Designing an antibody against a Chitinophaga lipocalin-like protein

The target is a lipocalin-like domain-containing protein from Chitinophaga. Its site lies mostly on beta strands, where hydrophobic side chains mix with charged ones, many of them acidic.

Target sequence: MNSIYSLLVSSFLYLACTNAKPNQTNGKITGRWLPVKSVMSCVEDGKKTFDKTDSSFSPNDVMVFKDNGVLEDGGQRYEAYTIDLQTKQLTLQEGGGYGITFKIRTMNPEELVIFREDEEIFKNKKRQMKLEIYFRRI

Starting antibody variable domains: VH: QVQLVQSGAEVKKPGASVKVSCKASGFTFTDSYMHWVRQAPGQRLEWMGWINAGSGKTIYDAKFQGRVTITRDTSASTAYMELSSLRSEDTAVYYCARALELRLPLGVWGQGTLVTVSS VL: DIVMTQSPDSLAVSLGERATINCKSSQSSLLDKIGQSFSAWYQQKPGQPPKLLIYWLPLRSSGVPDRFSGSGSGTDFTLTISSLQAEDVAVYYCKQGLSHTTFGGGTKVEIK

This is the structural model for those sequences.
């Protein structure tokens, strides 16, 4: 059974940049999800230095999340996932106990949006890197 | 300054083990993923595995599973790679390298440690 | 088992000319494409450890000249040296960002 979570306390940047609140997680992760685009961006000292969208996804990229924690990636590989609805985190795993963790921005019956941010110091300035992946339920 | 300093070259006989050290300085060791990469003479780079220096969790490439052990000593800011049951084809330069996050690149490399395996 | 296929194996380019090196994942699933987003390029000169050049697709590491650029989409990405210099003679390696992936086979770049 899905739980409805409180709105994330938005970052100052989120609130300052939009009138819209982040979507709450009000759907299920289970089902078939087709990626429709990904966006890679970088911000250095508050200034966006690049932004690249990739829409070259195909039916082979469909992810199937099953109720038992099984993830089918392209229908060929047997993988696992974990989801924590309180923290809004989704971890996609391969065998061997390693994976990649995303935050969930949107999860409703039709749309899934996940993102990941990484940060480092570059030439004594903060470099913030963001990857966003947009899915449609099918 | 940020650096990784490895132990010196080693000569081993087949069947022996070798343990190479990698001492970190200039960054918070426990925030790092410490990778080990080897390169046989004239060959490509070959990833062996990593350790999360904070948690101690390790992942090894399947080729080395059962023969490699990666450890660390957080109080000494040092990672170790031990390779057992050495063969002549294990002759290589062994590098340690640091990533700040699992998905970030190997930005800092040690100088390399030559391990020679000969009878 | 993700294989990183790098091409060409070797490349001879005249000084000041463009050099292009390609890297491709053997698998095309979404996890493979996510891994390519975190891909990096390394330069290795004889007797030296590898040096990070490009990461996170287009980002240059500190101290890397502007003539080095990275690009790509899906499972394919490239390293471009826009105007080859003598000091760029080296072997270049790609690596996907998934935790257990290996390096590409390397591309030796030489002056023609």
């Amino acid at each position: 059974m899905n739980s409805i979570y409180s709105l994330l306390v938005s970052s100052f940047l989120y609130l300052a940049c939009t009138n819209a609140k982040p979507n709450q997680t009000n759907g299920k992760i289970t089902g078939r999800w087709l990626p429709v685009k990904s966006v890679m961006s970088c911000v250095e000292d508050g200034k966006k230095t690049f932004d690249k969208t990739d829409s070259s996804f195909s039916p082979n990229d469909v992810m199937v999340f099953k109720d038992n924690g099984v993830l089918e990636d392209g229908g060929q590989r047997y993988e696992a996932y974990t989801i924590d609805l309180q923290t809004k985190q989704l971890t996609l795993q391969e065998g061997g106990g390693y994976g990649i963790t995303f935050k969930i921005r949107t999860m409703n019956p039709e749309e899934l949006v996940i993102f990941r941010e990484d940060e480092e110091i570059f030439k004594n300035k903060k470099r913030q890197m963001k990857l966003e992946i947009y899915f449609r339920r099918i | 300054q940020v650096q990784l300093v490895q132990s010196g070259a080693e000569v081993k006989k087949p069947g022996a083990s070798v343990k190479v050290s990698c001492k970190a300085s200039g960054f918070t060791f426990t925030d790092s993923y410490m990778h080990w990469v080897r390169q046989a003479p004239g060959q490509r780079l070959e990833w062996m595995g990593w350790i999360n220096a904070g948690s101690g969790k390790t992942i090894y490439d399947a080729k080395f599973q059962g023969r490699v052990t990666i450890t660390r000593d957080t109080s000494a800011s040092t990672a170790y790679m031990e390779l057992s049951s050495l063969r002549s084809e294990d002759t290589a330069v062994y590098y340690c390298a640091r990533a700040l996050e699992l998905r970030l690149p190997l930005g800092v490399w040690g100088q390399g440690t030559l391990v020679t395996v000969s009878s | 088992d993700i294989v990183m296929t790098q091409s060409p194996d070797s490349l001879a380019v005249s000084l000041g000319e463009r050099a292009t090196i390609n890297c491709k994942s053997s698998q095309s699933s979404l996890l493979d494409k996510i891994g390519q987003s975190f891909s990096a390029w390394y330069q290795q000169k004889p007797g030296q450890p590898p040096k990070l050049l490009i990461y996170w697709l287009p980002l240059r590491s500190s101290g890397v000249p502007d003539r080095f650029s990275g690009s790509g989409s899906g499972t394919d990405f490239t390293l471009t040296i826009s105007s080859l210099q003598a000091e760029d003679v080296a072997v270049y390696y790609c690596k996907q960002g998934l935790s257990h992936t290996t390096f590409g086979g390397g591309t030796k770049v030489e002056i023609k």

Residues are numbered sequentially along each chain. Both the complexes and the binding outcomes described here are computed, not measured. Each variant is compared with its parent, the best design up to that point.

What does light-chain H100P do? It leaves the ranking essentially unchanged, and the parent stays. His100 only grazes target Glu94 and proline makes no lasting contact, so little seems to be at stake.

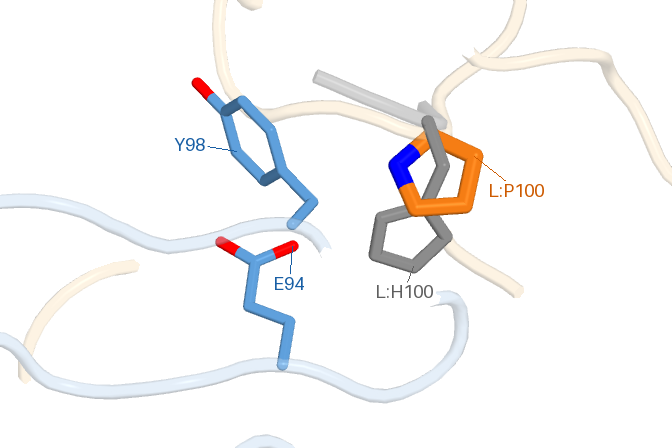
Light-chain H100P near target Glu94 and Tyr98, with the old side chain gray, the new one orange and target residues blue. Only one of the repeated predictions is pictured each time, with dashes for its possible hydrogen bonds; the text follows the consensus of the predictions, so the two can differ.

How does light-chain I34D/S37L/P58I fare? It ranks far lower. In the parent, Ile34 rests against target Phe102 and Ile133, Ser37 against target Met40, and Pro58 against target Phe50. The variant cannot be placed reliably, so its contacts are unknown. Burying a charged aspartate among hydrophobic residues is a plausible cause, though no substitution is isolated.

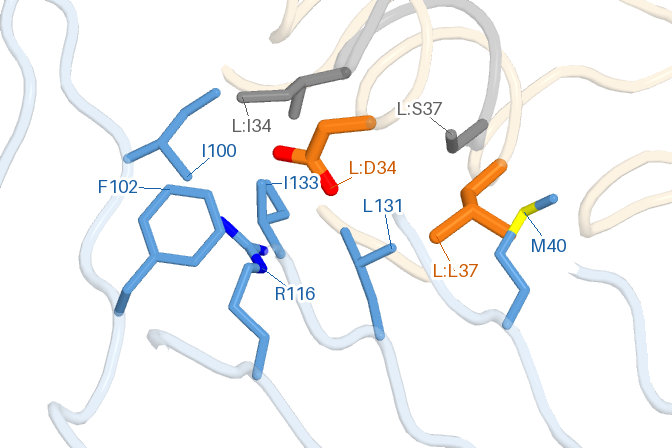
Light-chain I34D/S37L with target Met40, Phe102 and Ile133.

What about heavy-chain R103M with light-chain L59F? The pair comes out about level and is not kept. Methionine preserves the contact with target Ile100 but loses arginine's hydrogen bond to the target Gly99 backbone. Phenylalanine still meets target Cys42 and Arg127 but leaves Met129. Gains and losses nearby may cancel.

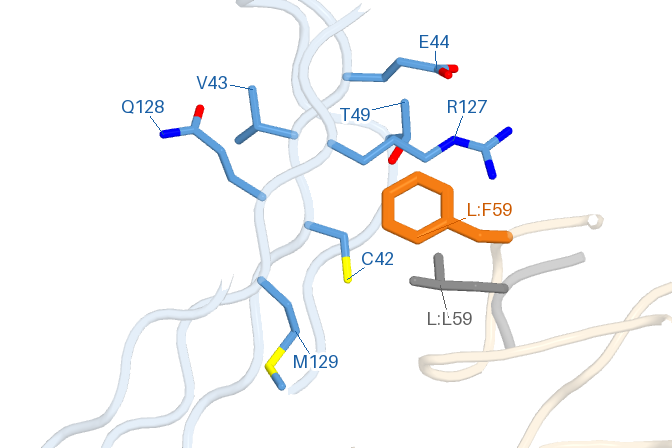
Light-chain L59F with target Cys42, Arg127 and Met129.

And heavy-chain R103F with light-chain S29N/P58A? This variant ranks higher and becomes the parent. Heavy-chain Phe103 lies against target Ile100 and Arg116, where an aromatic ring may suit better than another positive charge. Light-chain Asn29 hydrogen-bonds to the target Asp73 backbone, giving up serine's bond to Arg77, while light-chain Ala58 still touches target Phe50. Light-chain Leu30 also gains a backbone hydrogen bond to target Asp61. The credit cannot be divided among the substitutions.

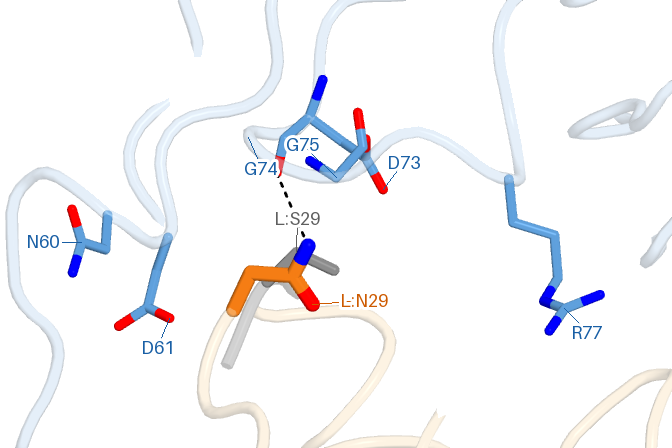
Light-chain S29N with target Asp61, Asp73 and Arg77.

Does light-chain L57V matter? It is predicted to diminish binding. Leucine reaches target Met40 and Lys52, whereas valine only brushes Lys52, suggesting that this position needs the longer side chain.

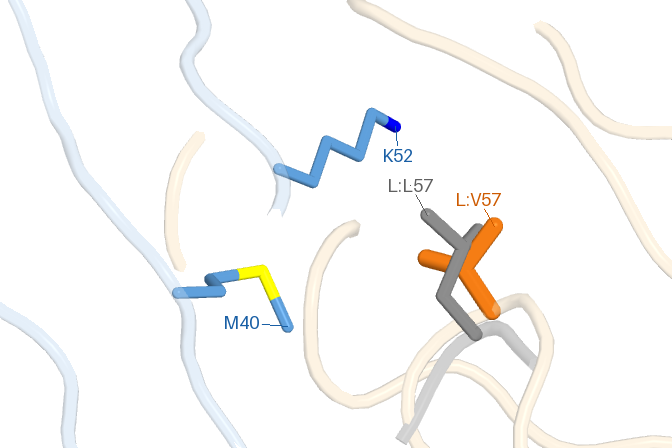
Light-chain L57V with target Met40 and Lys52.

What follows from light-chain L30R/S37N? The variant falls far behind in the prediction. Leu30 sits in a hydrophobic pocket of target Pro35, Phe57, Met63 and Phe135. Arginine keeps only Met63 of these and hydrogen-bonds to the target backbone at Asn60, Asp61 and Asp73. Light-chain Asn37 retains target Met40 and adds Leu131, so the vacated pocket is the likelier, though unproven, cause.

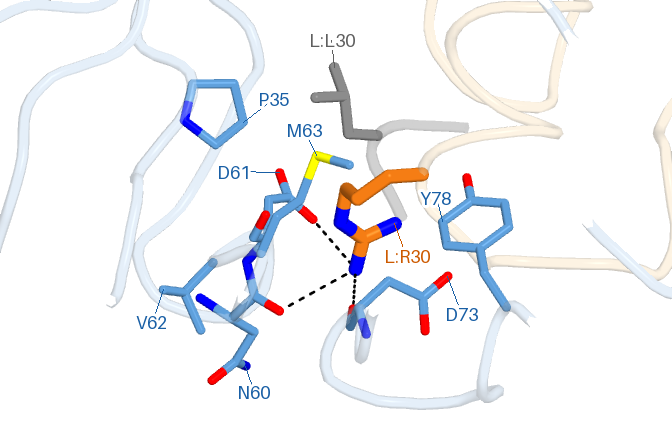
Light-chain L30R with target Pro35, Asn60, Asp61, Met63 and Asp73.

How does heavy-chain F103H/L104G compare? It is expected to be a weaker binder. Histidine keeps target Ile100 but trades Arg116 for Tyr98, and glycine has no side chain to replace leucine against target Met129. The salt bridge from heavy-chain Glu101 to target Arg116 also disappears. Either substitution could be responsible.

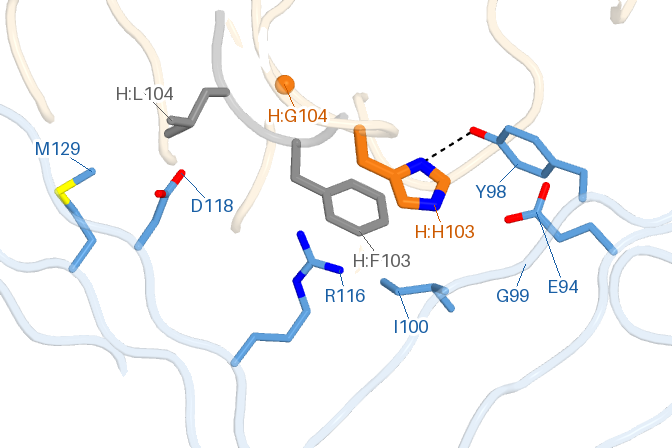
Heavy-chain F103H/L104G with target Tyr98, Ile100, Arg116 and Met129.

What happens with light-chain F38L/L98M? It comes out ahead in the prediction and is carried forward. The direct contacts do not explain why: Leu38 loses phenylalanine's contact with target Leu131 and merely skims Met40, while light-chain Met98 keeps target Ile100 but loses Tyr78. The benefit may be indirect, since heavy-chain Leu100, Glu101 and Phe103 now settle against target Glu120, Asp118 and Leu131, respectively.

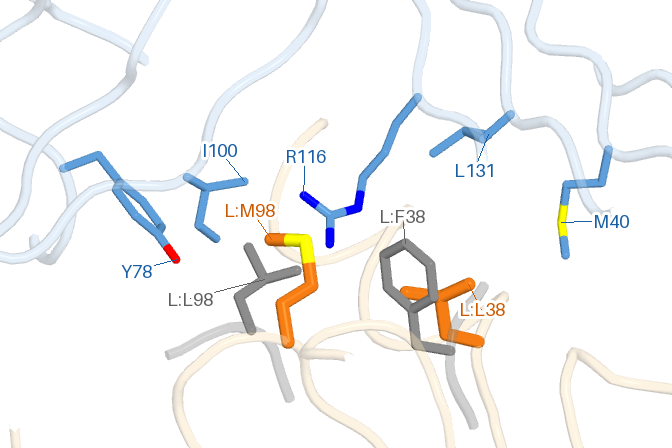
Light-chain F38L/L98M with target Met40, Tyr78, Ile100 and Leu131.

Where does heavy-chain K57V/I59W with light-chain S62W land? It ranks lower. Heavy-chain Val57 loses a faint contact with target Gly97, and heavy-chain Trp59 spreads beyond target Tyr98 to Glu94, Gly95 and Gly96. Light-chain Trp62 adds target Lys125 to Phe122. However, light-chain Ser99 loses its hydrogen bonds to target Tyr78 and Glu94, so the extra bulk may displace more useful interactions.

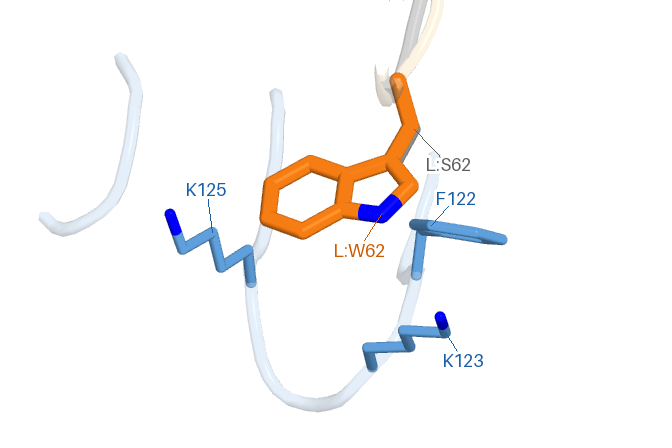
Light-chain S62W with target Phe122, Lys123 and Lys125.

What is the effect of light-chain S37Y? It is predicted to boost binding, and this variant becomes the parent. Serine lies against only target Met40. Tyrosine keeps that contact, extends to target Leu131, and hydrogen-bonds to target Ser38 and Asp54. A ring tipped with a hydroxyl seems well matched to this partly hydrophobic, partly polar patch.

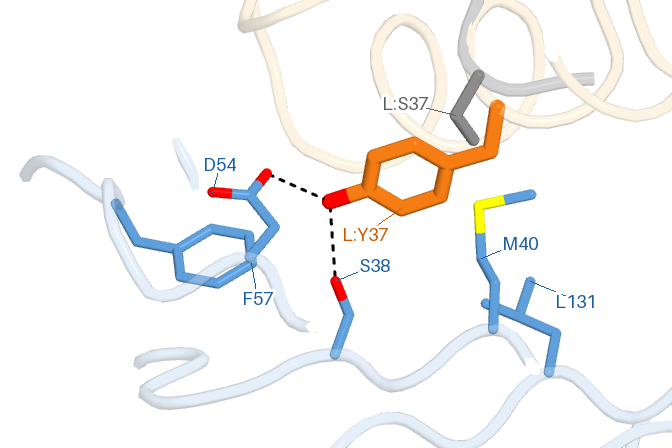
Light-chain S37Y with target Ser38, Met40, Asp54 and Leu131.

How about heavy-chain L100K? It ranks much lower. Leucine lightly touches target Glu119 and Glu120, while lysine grazes only Glu119 and forms no salt bridge. So small a contact change hardly explains the drop; partly burying an unpaired charge is one possibility.

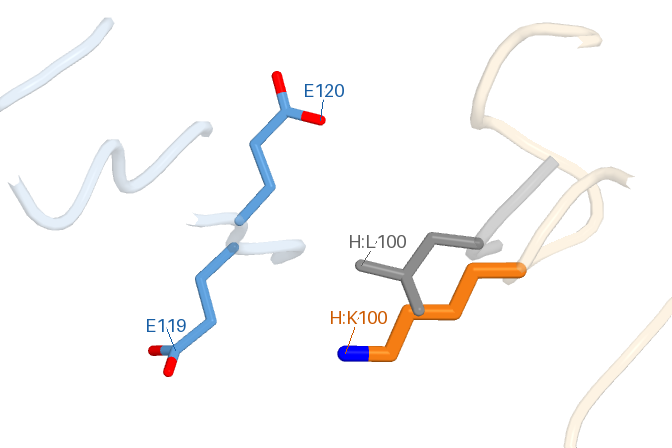
Heavy-chain L100K with target Glu119 and Glu120.

What does light-chain L31F bring? The result is expected to be a much weaker binder. Leucine fits among target Met63, Asp73, Tyr78 and Leu92, but phenylalanine loses Met63 and Leu92. Hydrogen bonds from light-chain Asn29 to target Asp73 and from light-chain Tyr37 to target Ser38 also vanish, suggesting that the ring disturbs its loop.

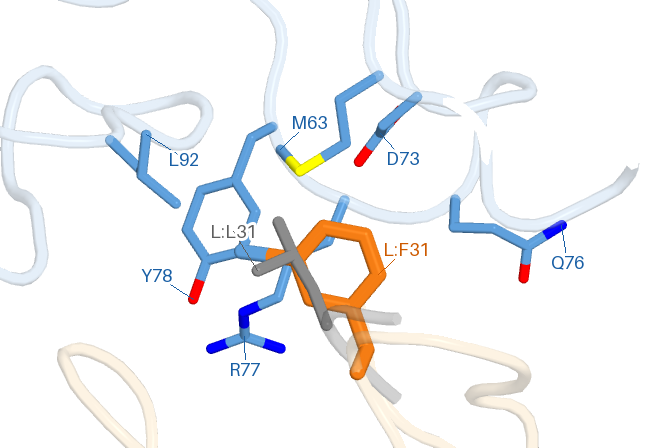
Light-chain L31F with target Met63, Asp73, Tyr78 and Leu92.

What if heavy-chain L100K and light-chain L31F are combined? Together they come out far behind in the prediction. The lysine now hydrogen-bonds to the target Glu119 backbone, and the phenylalanine reaches target Met63, Tyr78, Leu92 and Phe102. Yet the same light-chain hydrogen bonds are missing, and the new contacts apparently do not compensate.

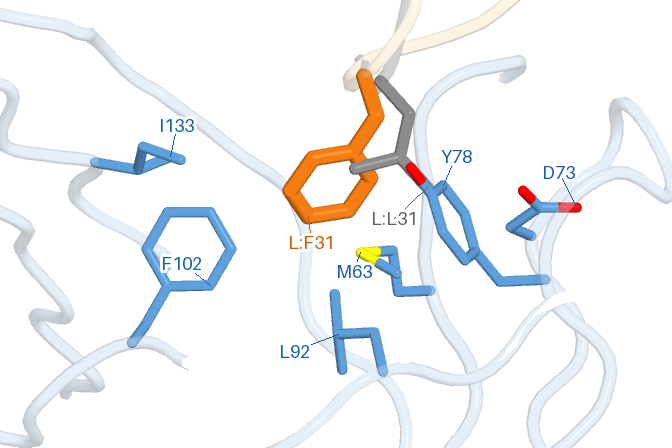
Light-chain L31F in the double variant, with target Met63, Tyr78, Leu92 and Phe102.

And heavy-chain L100K with light-chain L31F/Y37A? This also ranks far lower than the parent. Lysine and phenylalanine make the same contacts as in the previous variant, while alanine gives up tyrosine's hydrogen bonds and scarcely reaches target Met40. Because each companion is costly alone, the share due to Y37A is unclear.

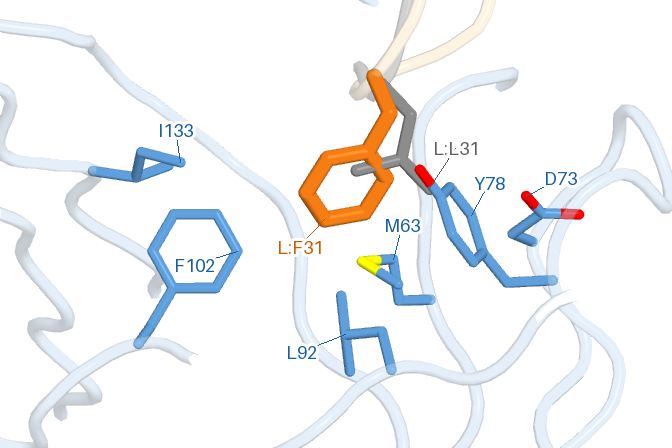
Light-chain L31F in the triple variant, with target Met63, Tyr78, Leu92 and Phe102.

What does the reversal light-chain M98L show? The ranking holds about steady, and methionine stays. Leucine touches target Glu94 in place of Tyr78, while light-chain His100 gains contacts with target Tyr98. This hints that light-chain F38L drove the earlier paired gain, although the parent has changed since.

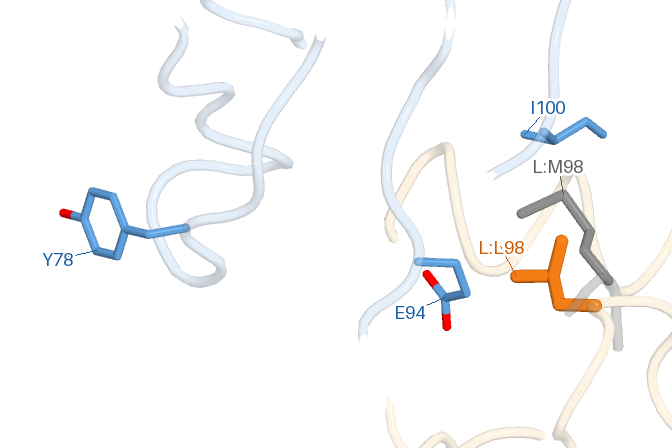
Light-chain M98L with target Tyr78, Glu94 and Ile100.

How does light-chain S99E turn out? It is predicted to diminish binding sharply. Serine hydrogen-bonds to target Tyr78 and Glu94. Glutamate bonds instead to the target backbone at Tyr98 and Gly99, and brings a negative charge close to Glu94. Repulsion probably contributes, along with hydrogen bonds lost at light-chain Asn29 and Leu30.

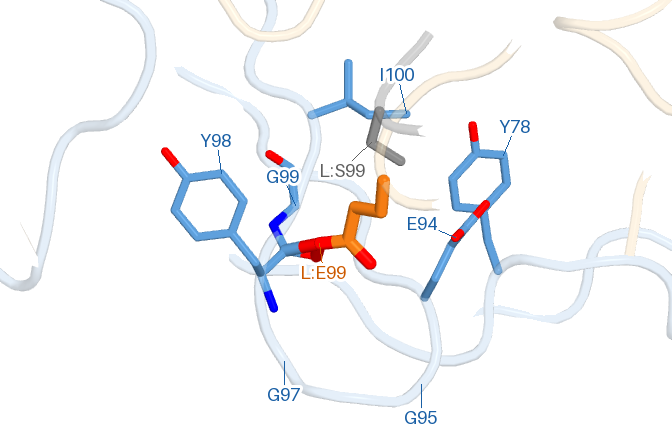
Light-chain S99E with target Tyr78, Glu94, Tyr98 and Gly99.

Which design ranks highest overall? It is the one carrying heavy-chain R103F and light-chain S29N/S37Y/F38L/P58A/L98M. It ranks far higher than the start, and its interface is predicted with confidence.

Final sequence: VH: QVQLVQSGAEVKKPGASVKVSCKASGFTFTDSYMHWVRQAPGQRLEWMGWINAGSGKTIYDAKFQGRVTITRDTSASTAYMELSSLRSEDTAVYYCARALELFLPLGVWGQGTLVTVSS VL: DIVMTQSPDSLAVSLGERATINCKSSQSNLLDKIGQYLSAWYQQKPGQPPKLLIYWLALRSSGVPDRFSGSGSGTDFTLTISSLQAEDVAVYYCKQGMSHTTFGGGTKVEIK

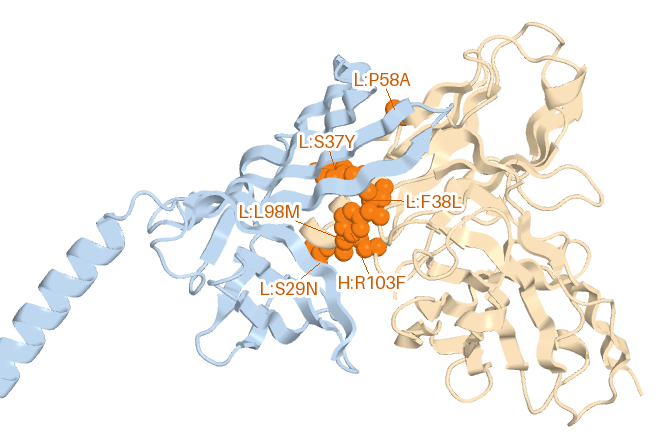
The final complex, with the target pale blue, the binder pale orange and side chains that differ from the start as orange spheres.

What, then, does this target want from a binder? The predictions favor an interface carried largely by the first light-chain binding loop: Leu30, Leu31 and Ile34 against hydrophobic patches, Lys33 paired with target Asp61, and Tyr37 combining packing with hydrogen bonds. Light-chain Trp56, Leu57 and Leu59 extend the packing, and small, polar light-chain Ser99 suits target Tyr78 and Glu94. On the heavy chain, the favored design has uncharged Leu100, aromatic Phe103 and hydrophobic Leu104. Light-chain position 98 accepts leucine or methionine, and position 38 appears to prefer leucine to phenylalanine.

The predictions argue against putting charge in hydrophobic pockets, an acid beside target Glu94, lysine at heavy-chain position 100, phenylalanine at light-chain position 31, or a shorter side chain at light-chain position 57. Added bulk looks most useful where it reaches matching chemistry and leaves neighboring hydrogen bonds intact.